# A minibinder at the sheet edge of a DUF4446 protein

The target is a bacterial DUF4446 domain-containing protein: MFGIFNKNKKEPENLKEVLAKFDDLKKKFQKISDELEALKKQSKFFTQKVGVLRYNPFSGQGGDQSFTVALLDANSDGVVITSIYSRDGNRVYAKPIKNSGSEYALSSEEKKAIDMAVTS

The starting design is a 69-residue minibinder: EEVEIEVEVKNNDQLLELIIAVAKSFGGPFSLDVKKDGRVKVKASSKDKSRHEAFKRAVEAAAEKLRRQ

Backbone model:
Amino acid sequence: MFGIFNKNKKEPENLKEVLAKFDDLKKKFQKISDELEALKKQSKFFTQKVGVLRYNPFSGQGGDQSFTVALLDANSDGVVITSIYSRDGNRVYAKPIKNSGSEYALSSEEKKAIDMAVTS
Amino acid sequence: EEVEIEVEVKNNDQLLELIIAVAKSFGGPFSLDVKKDGRVKVKASSKDKSRHEAFKRAVEAAAEKLRRQ
């Protein structure tokens, strides 16, 4: 009697234990899935669109030592940075970019760097 | 009117980090005069005194972040 009943109880207890482990695994998977979705949303704010333009605004002063760089996130928000080489050092200009544009005047080089970043 | 704050950077990685940190927190245009000895003058122009304070806070926060590295 107990041997047969214990076998039947063991089968339900083994099945219940397997189902409990499966439920635990489902909960862990859901947690990982939620964290992945949160990371995906956060990743939209990572710098991931980069455009680089090198040039010489003063021909006859050596190679292309000046540059413009656009650093944008997935929303095309970020910054455009222009460095102009001079004998005393570098003059660096930074302008905020919102949705690939700016409320501040952009040079042709700045616009080109942004276009390169967006289309890359 | 122009606000100018001098910051010292050890290398080009710190210079780039400074530029990015200020750009993210200030939200307006600014410029830097980068000297070969590592001194950097960070400048912004504004008619609004509250934007001068925002700029100063942005630069000081970025500079402090660099010192913790």
């Amino acid at each position: 009697m107990f041997g047969i009943f214990n076998k039947n109880k063991k089968e339900p207890e083994n099945l219940k234990e397997v189902l409990a482990k499966f439920d635990d695994l489902k909960k862990k998977f859901q947690k990982i899935s939620d964290e992945l979705e949160a990371l995906k949303k956060q990743s939209k704010f990572f710098t991931q669109k980069v455009g680089v333009l090198r040039y010489n605004p003063f021909s006859g002063q050596g190679g292309d030592q000046s540059f413009t760089v656009a650093l944008l996130d997935a929303n095309s928000d970020g910054v455009v940075i222009t460095s102009i080489y001079s004998r005393d050092g570098n003059r660096v200009y930074a302008k905020p970019i919102k949705n690939s544009g700016s409320e501040y005047a952009l040079s042709s080089e700045e616009k080109k760097a942004i276009d390169m970043a967006v289309t890359s | 009117e122009e606000v100018e704050i001098e910051v010292e950077v050890k290398n080009n990685d710190q210079l780039l980090e400074l530029i990015i940190a200020v750009a993210k927190s200030f939200g307006g245009p600014f410029s830097l005069d980068v000297k070969k000895d590592g001194r950097v003058k960070v400048k912004a122009s504004s008619k609004d005194k509250s934007r001068h304070e925002a700029f100063k806070r942005a630069v000081e926060a970025a500079a402090e972040k660099l010192r913790r590295q």

The site centres on an exposed target strand running from Gly89 to Pro96. The binder's second strand lies antiparallel to it, with Phe30, Leu32 and Val34 forming backbone hydrogen bonds to target Ala94, Val92 and Asn90. Binder Ser31 rests against target Tyr93, and binder Pro29, in the preceding loop, meets target Pro96 and Tyr104. From the binder's first helix, Ile19, Ile20 and Ala23 cover a nonpolar patch of target Ile81, Leu71 and Val79.

All structures here are predicted, and every verdict on binding is computed from them rather than measured. Each round mutates the baseline, the best design so far.

## Round 1: I19L, G28F, S31F

Compared with the starting design, I19L, G28F and S31F produce looser predicted binding and are dropped. In the baseline, binder Ile19 lies against target Ile81, Ser31 meets Tyr93, and Gly28 skims Ala94, Pro96 and Tyr104. The variant cannot be placed reliably on the target. Two new aromatic rings may crowd the interface, but their effects cannot be separated from that of the reshaped helix side chain.

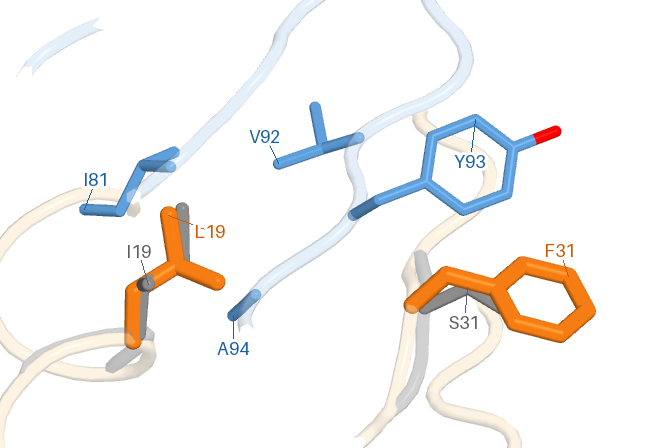
I19L and S31F, laid onto the earlier pose near target Ile81, Val92, Tyr93 and Ala94, with old side chains gray, new ones orange and target residues blue. In every panel, a dashed line is a polar contact in that particular model; the description keeps to bonds found in a majority of the models.

## Round 2: L16M, D33S, K35M

If L16M, D33S and K35M are introduced, the predicted verdict is impaired binding, so the baseline stands. The original binder residues make only glancing contacts: helix residue Leu16 with target Ile81, and strand residues Asp33 with Asn90 and Arg91 and Lys35 with Asp88. No dependable complex emerges afterwards. Removing two charges that lie near opposite charges on the target may contribute.

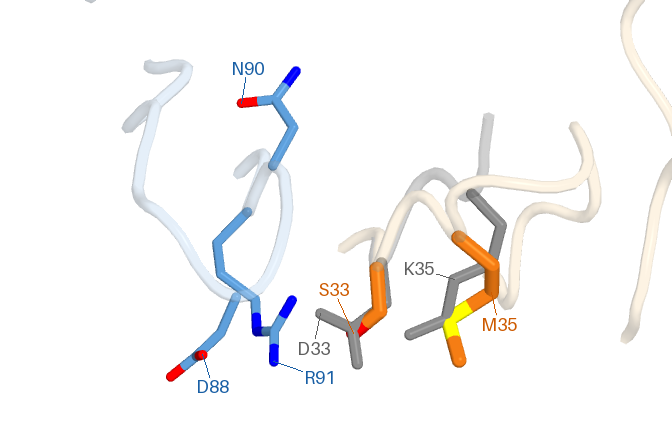
D33S and K35M beside target Asp88, Asn90 and Arg91.

## Round 3: G27L

Computed against the baseline, G27L is negative for binding and is discarded. Binder Gly27 sits in the loop between helix and strand, brushing target Pro96 and Tyr104. With leucine there, the binder's placement becomes uncertain. Glycine allows backbone angles that other residues resist, and this turn may depend on them.

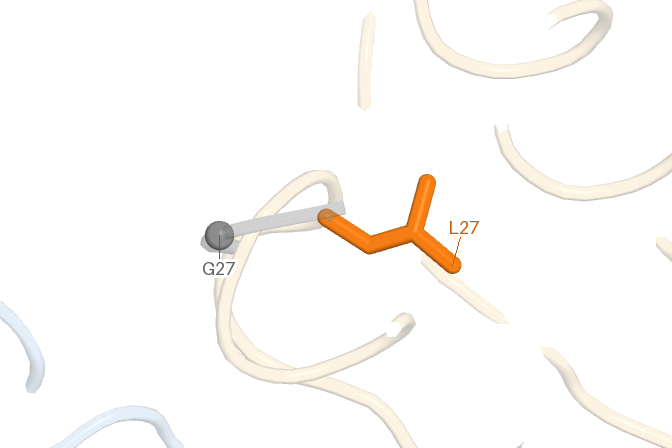
G27L laid onto the earlier pose, with no target residue close enough to be drawn.

## Round 4: K36P, E53L

The K36P, E53L variant is predicted to bind about as well as the baseline, which stays. Binder loop position 36 trades a faint contact with target Arg87 for one with Asp88. Position 53, in the second helix, has no steady contact before or after, so neither mutation appears to engage the main interface.

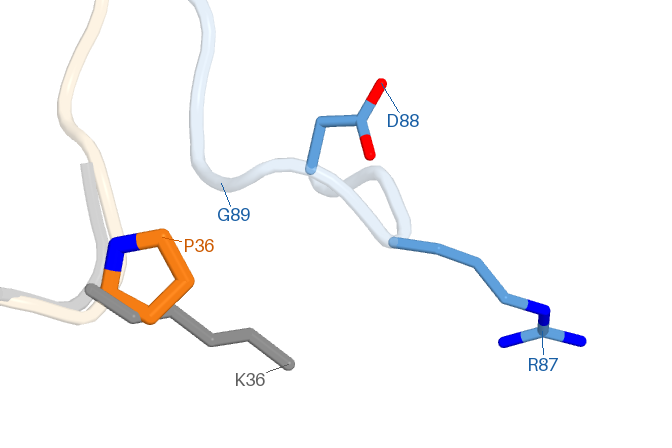
K36P near target Arg87, Asp88 and Gly89.

## Round 5: F30I

Modelled binding moves upward after F30I, and this variant becomes the baseline. Like phenylalanine, binder Ile30 hydrogen-bonds through its backbone to target Ala94 and rests against that residue. Binder Ala23 meanwhile loses its close contact with target Val79, so these contacts do not explain the gain. Isoleucine's branched β-carbon suits strand geometry and may steady the pairing.

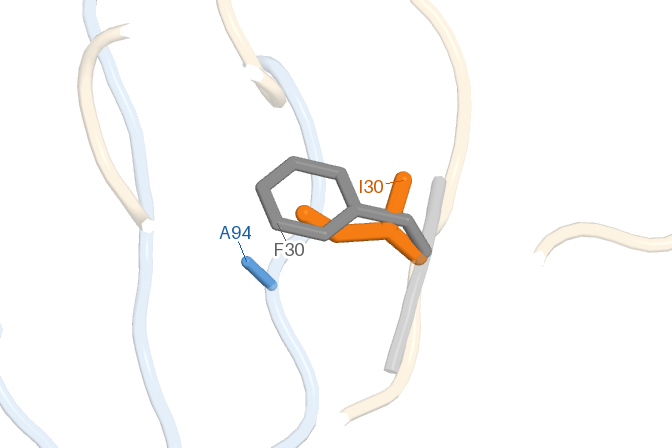
F30I beside target Ala94.

## Round 6: I19S, L32W, K35H

Together, I19S, L32W and K35H produce far looser predicted binding and are set aside. In the baseline, binder Ile19 touches target Ile81 and Val92, Leu32 both pairs with and leans on Val92, and Lys35 grazes Asp88. The variant has no trustworthy docked arrangement. Serine removes nonpolar surface from the cluster around Val92 while tryptophan adds considerable bulk, and either could disrupt it.

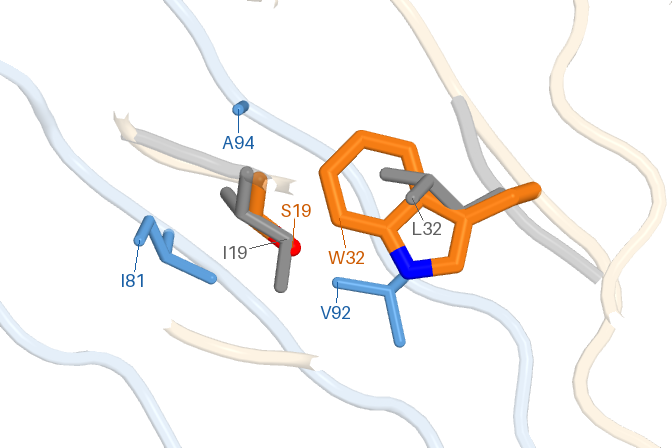
L32W and I19S with target Ile81, Val92 and Ala94.

## Round 7: S31D

With S31D introduced, the computed verdict is impairment, and serine stays. Binder Asp31 keeps the contact with target Tyr93 and gains a salt bridge to target Arg91, but the bridge that binder Asp33 makes to that arginine in the current baseline disappears. The two carboxylates appear to compete for one partner, so the strand carries more charge with no additional ion pair.

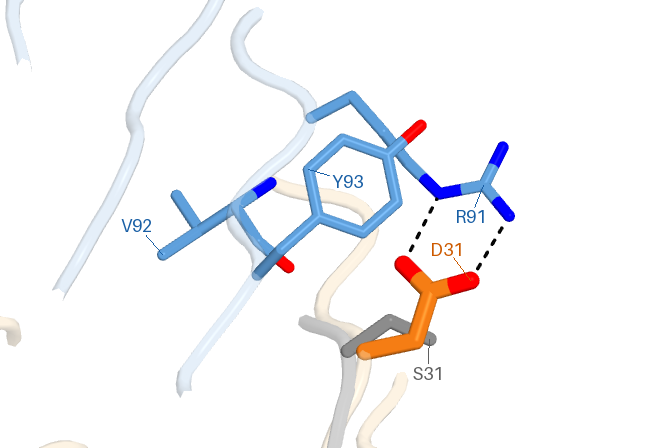
S31D with target Arg91, Val92 and Tyr93.

## Round 8: L32F, D33N, K35R

The computed outcome of L32F, D33N and K35R is strongly negative for binding, and none is kept. A rigid ring replaces binder Leu32 against target Val92, and a neutral amide replaces the Asp33 charge that pairs with target Arg91. Position 35 remains positive. The binding geometry is no longer well defined, plausibly because shape and charge complementarity suffer together.

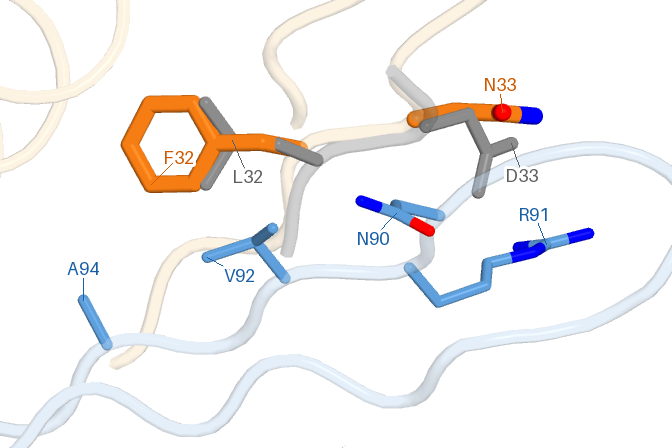
L32F and D33N near target Asn90, Arg91, Val92 and Ala94.

## Round 9: V34N

The V34N variant is predicted to bind worse, so valine remains. Binder Val34 closes one end of the strand pairing, lying against target Asn90 and sharing a backbone hydrogen bond with it. Asn34 loses the bond and keeps only a marginal contact. Asparagine favors strands less than valine does, so this end may fray: a side chain can influence a bond made entirely by the backbone.

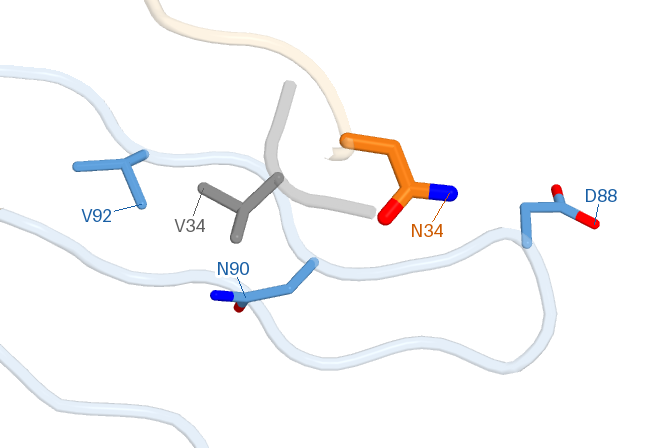
V34N with target Asp88, Asn90 and Val92.

## Round 10: I19A, A23L

Relative to the baseline, I19A and A23L produce much looser modelled binding and are not retained. Binder Ile19 covers target Ile81 and Val92, while Ala23, a helical turn away, only just reaches Val79, Ala94 and Pro96. Shifting bulk from the first position to the second leaves no reliable complex. A hollow at 19, crowding at 23, or both could be responsible.

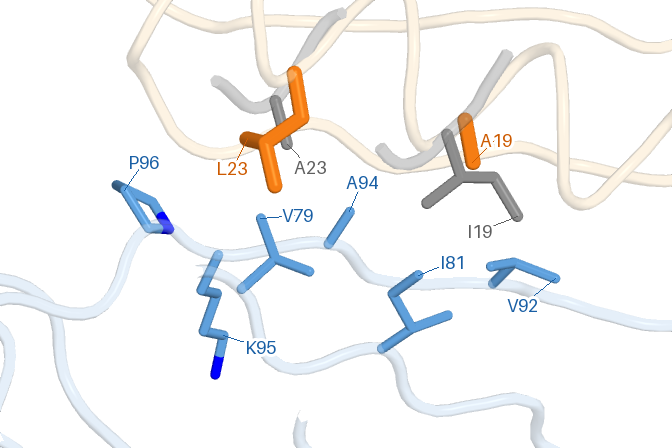
A23L and I19A among target Val79, Ile81, Val92, Ala94 and Pro96.

## Round 11: L32Q

If L32Q is introduced, the predicted verdict is severe impairment, and the baseline holds. Binder Leu32 sits midway along the paired strand, engaging target Val92 through both backbone bonding and packing. With glutamine, the model cannot settle on a placement. The two side chains are of broadly similar size, which points to the cost of putting a polar amide against a nonpolar surface.

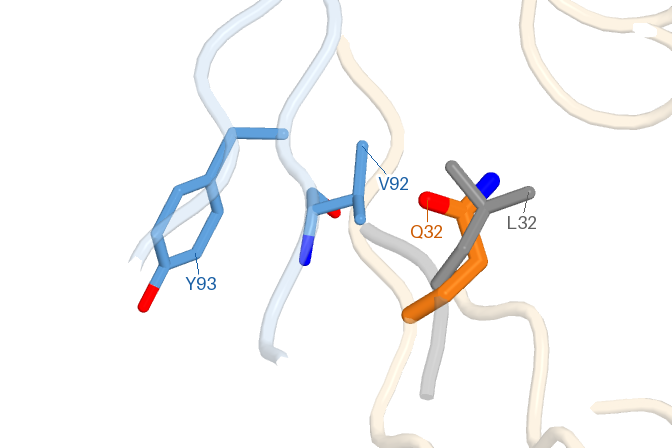
L32Q beside target Val92 and Tyr93.

## Round 12: K24L, L32Y, D33Q

Computed against the baseline, K24L, L32Y and D33Q are strongly negative for binding and are dropped. Beforehand, binder Lys24 reaches from the helix to target Val79, Leu32 meets Val92, and Asp33 pairs with Arg91. Afterwards the docking is too uncertain to assign contacts. No single mutation can be blamed, although tyrosine, like tryptophan and phenylalanine, may be too large for position 32.

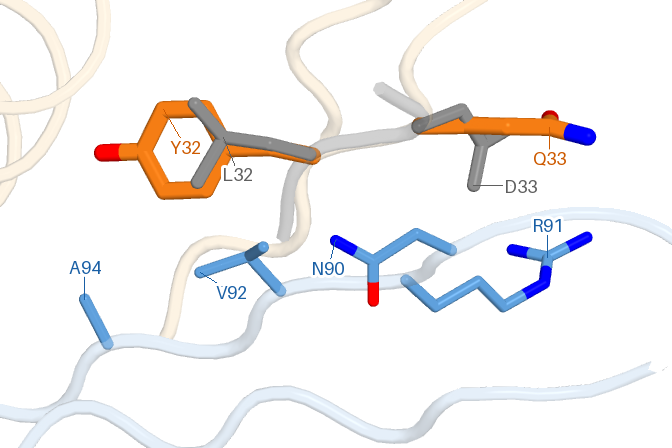
L32Y and D33Q near target Asn90, Arg91, Val92 and Ala94.

## Round 13: I30T

The I30T variant is expected to bind far worse, so isoleucine stays. Binder Ile30 bonds to and nestles against target Ala94, whereas the threonine variant finds no credible position. Threonine is also β-branched, but it is smaller and carries a hydroxyl. Strand preference alone therefore seems insufficient here, and nonpolar surface probably matters too.

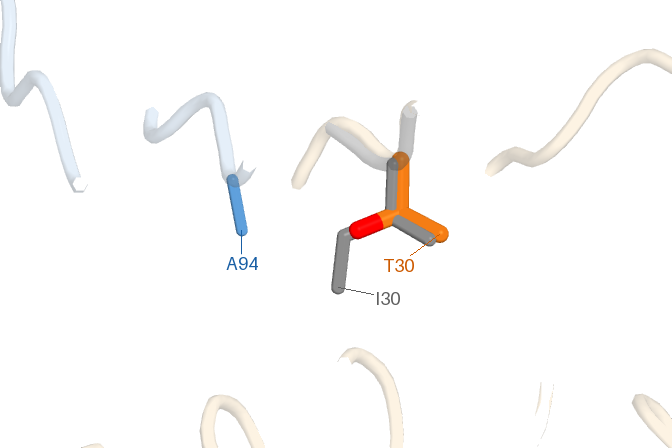
I30T beside target Ala94.

## Round 14: I19L, G27A, I30K

After I19L, G27A and I30K, modelled binding moves sharply downward, leaving the baseline unchanged. The mutations affect the binder's helix at target Ile81 and Val92, its loop near Pro96 and Tyr104, and its strand at Ala94. No secure arrangement remains. A charge at 30 would plausibly be costly given the threonine result, but the other mutations may share responsibility.

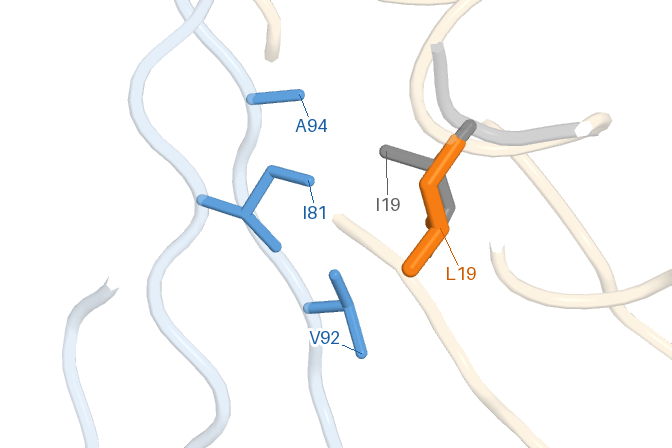
I19L laid onto the earlier pose, with target Ile81, Val92 and Ala94.

## Round 15: A23V, H52R

Compared with the baseline, A23V and H52R produce far tighter predicted binding, and both are carried forward. Where binder Ala23 only skims target Val79, Ala94 and Pro96, Val23 sits firmly against them, suggesting that its extra methyl groups fill a nonpolar gap. Binder position 52, in the second helix, has no steady target contact as either residue. The visible change is at 23, although the two mutations are not tested apart.

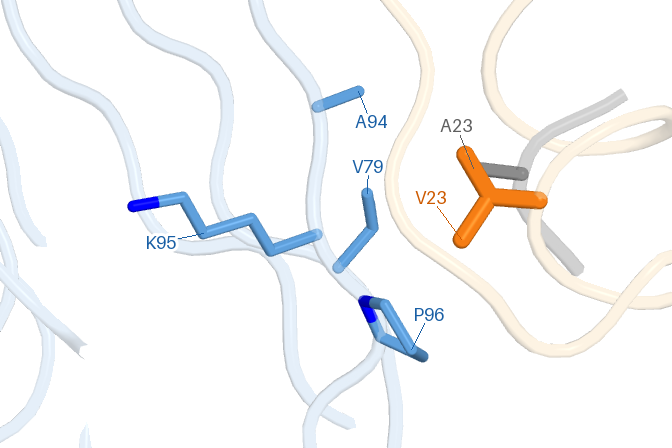
A23V with target Val79, Ala94, Lys95 and Pro96.

## Round 16: I30L, S31Q, V34A

Introducing I30L, S31Q and V34A brings a predicted impairment, and none is adopted. Binder Leu30 keeps the backbone bond to target Ala94 but loses the packing there. Binder Gln31 reaches target Arg91 as well as Tyr93, and Ala34 preserves the bond to Asn90. With the pairing intact, the loss may reflect a poorer fit at 30 or the removal of two β-branched residues from the strand.

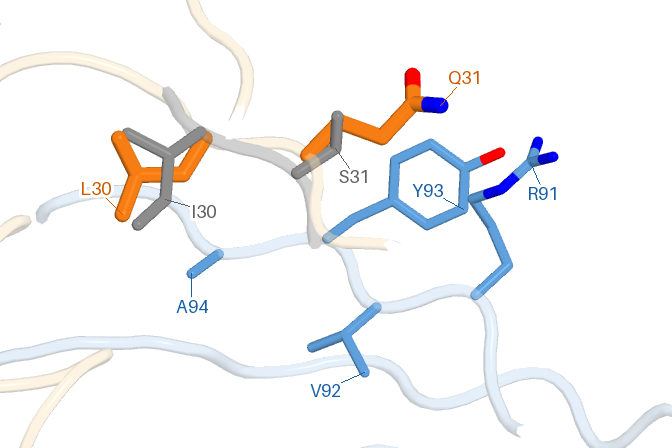
I30L and S31Q along target Arg91, Val92, Tyr93 and Ala94.

## Round 17: G28A, S31V, K65R

The computed outcome of G28A, S31V and K65R is positive for binding, and all three join the baseline. Binder Ala28 turns a light touch on target Tyr104 into close contact, and neighbouring Pro29 gains contact with target Lys95 and Pro96. Binder Val31 adds target Arg91 to the existing Tyr93 contact, plausibly because a nonpolar side chain suits both the ring and arginine's aliphatic stem. Position 65, in the binder's second helix, has no steady contact either way. The gain belongs to the combination.

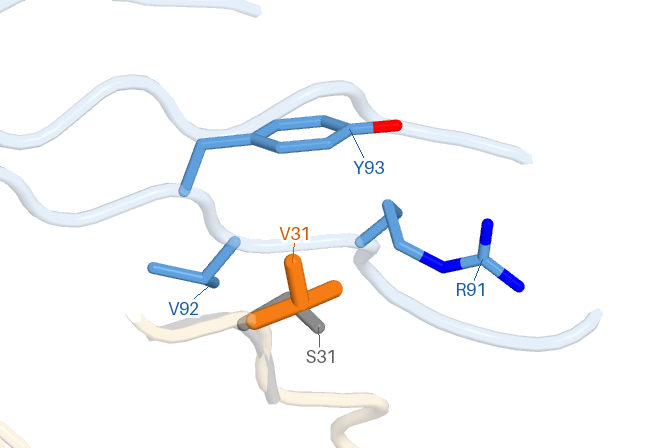
S31V with target Arg91, Val92 and Tyr93.

## Round 18: V23L, G27A, D33Q

The V23L, G27A, D33Q variant is predicted to bind worse and is not kept. Binder Leu23 still meets target Val79 and Ala94 but exchanges Pro96 for Lys95. Binder Ala27 loses the hydrogen bond that the glycine backbone makes to target Tyr104. Binder Gln33 replaces the salt bridge with hydrogen bonds to target Arg91 and the Asn90 backbone. Any of these changes could account for the decline.

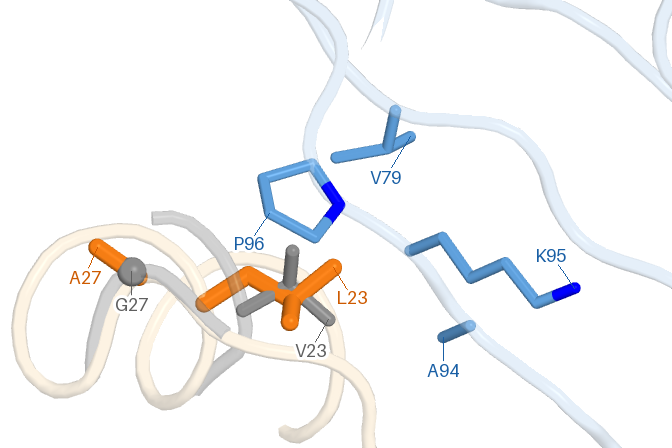
V23L and G27A near target Val79, Ala94, Lys95 and Pro96.

## The resulting design

The best design carries A23V, G28A, F30I, S31V, H52R and K65R. Its interface is modelled with confidence, and it is predicted to bind far better than the start.

Its sequence is: EEVEIEVEVKNNDQLLELIIAVVKSFGAPIVLDVKKDGRVKVKASSKDKSRREAFKRAVEAAAERLRRQ

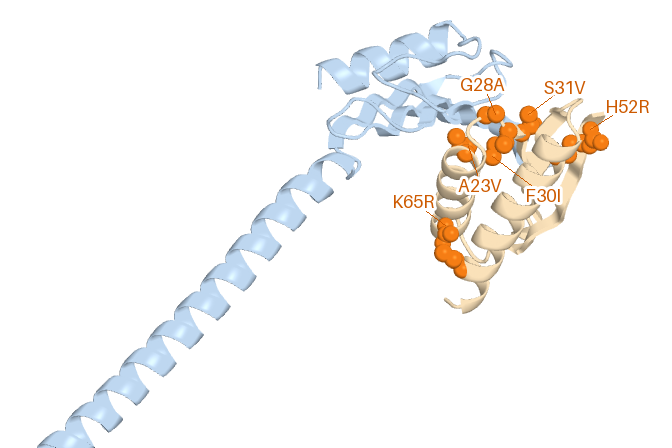
The whole final complex, with the target pale blue, the binder pale orange and side chains that differ from the start as orange spheres.

## What the target wants from a binder

The predictions favor a binder strand whose positions 30, 32 and 34 pair with target Ala94, Val92 and Asn90. Isoleucine, leucine and valine respectively suit these positions, and a polar replacement at any one lowers predicted binding. On the strand's other face, the favored arrangement sets binder Val31 against target Tyr93 and Arg91, with Asp33 as the arginine's acidic partner. Binder Lys43 leaves a like charge near that arginine, and its effect is untested.

In the binder's helix, the predictions favor Ile19 over target Ile81 and Val23 among Val79, Ala94 and Pro96. In its loop, they favor a compact Gly27, Ala28 and Pro29 against target Tyr104. Several of these preferences rest on combined mutations, as does the case against aromatic rings at 32. The clearest things to avoid are polar side chains at 30, 32 and 34, a bulky residue at 27, and a competing acid at 31.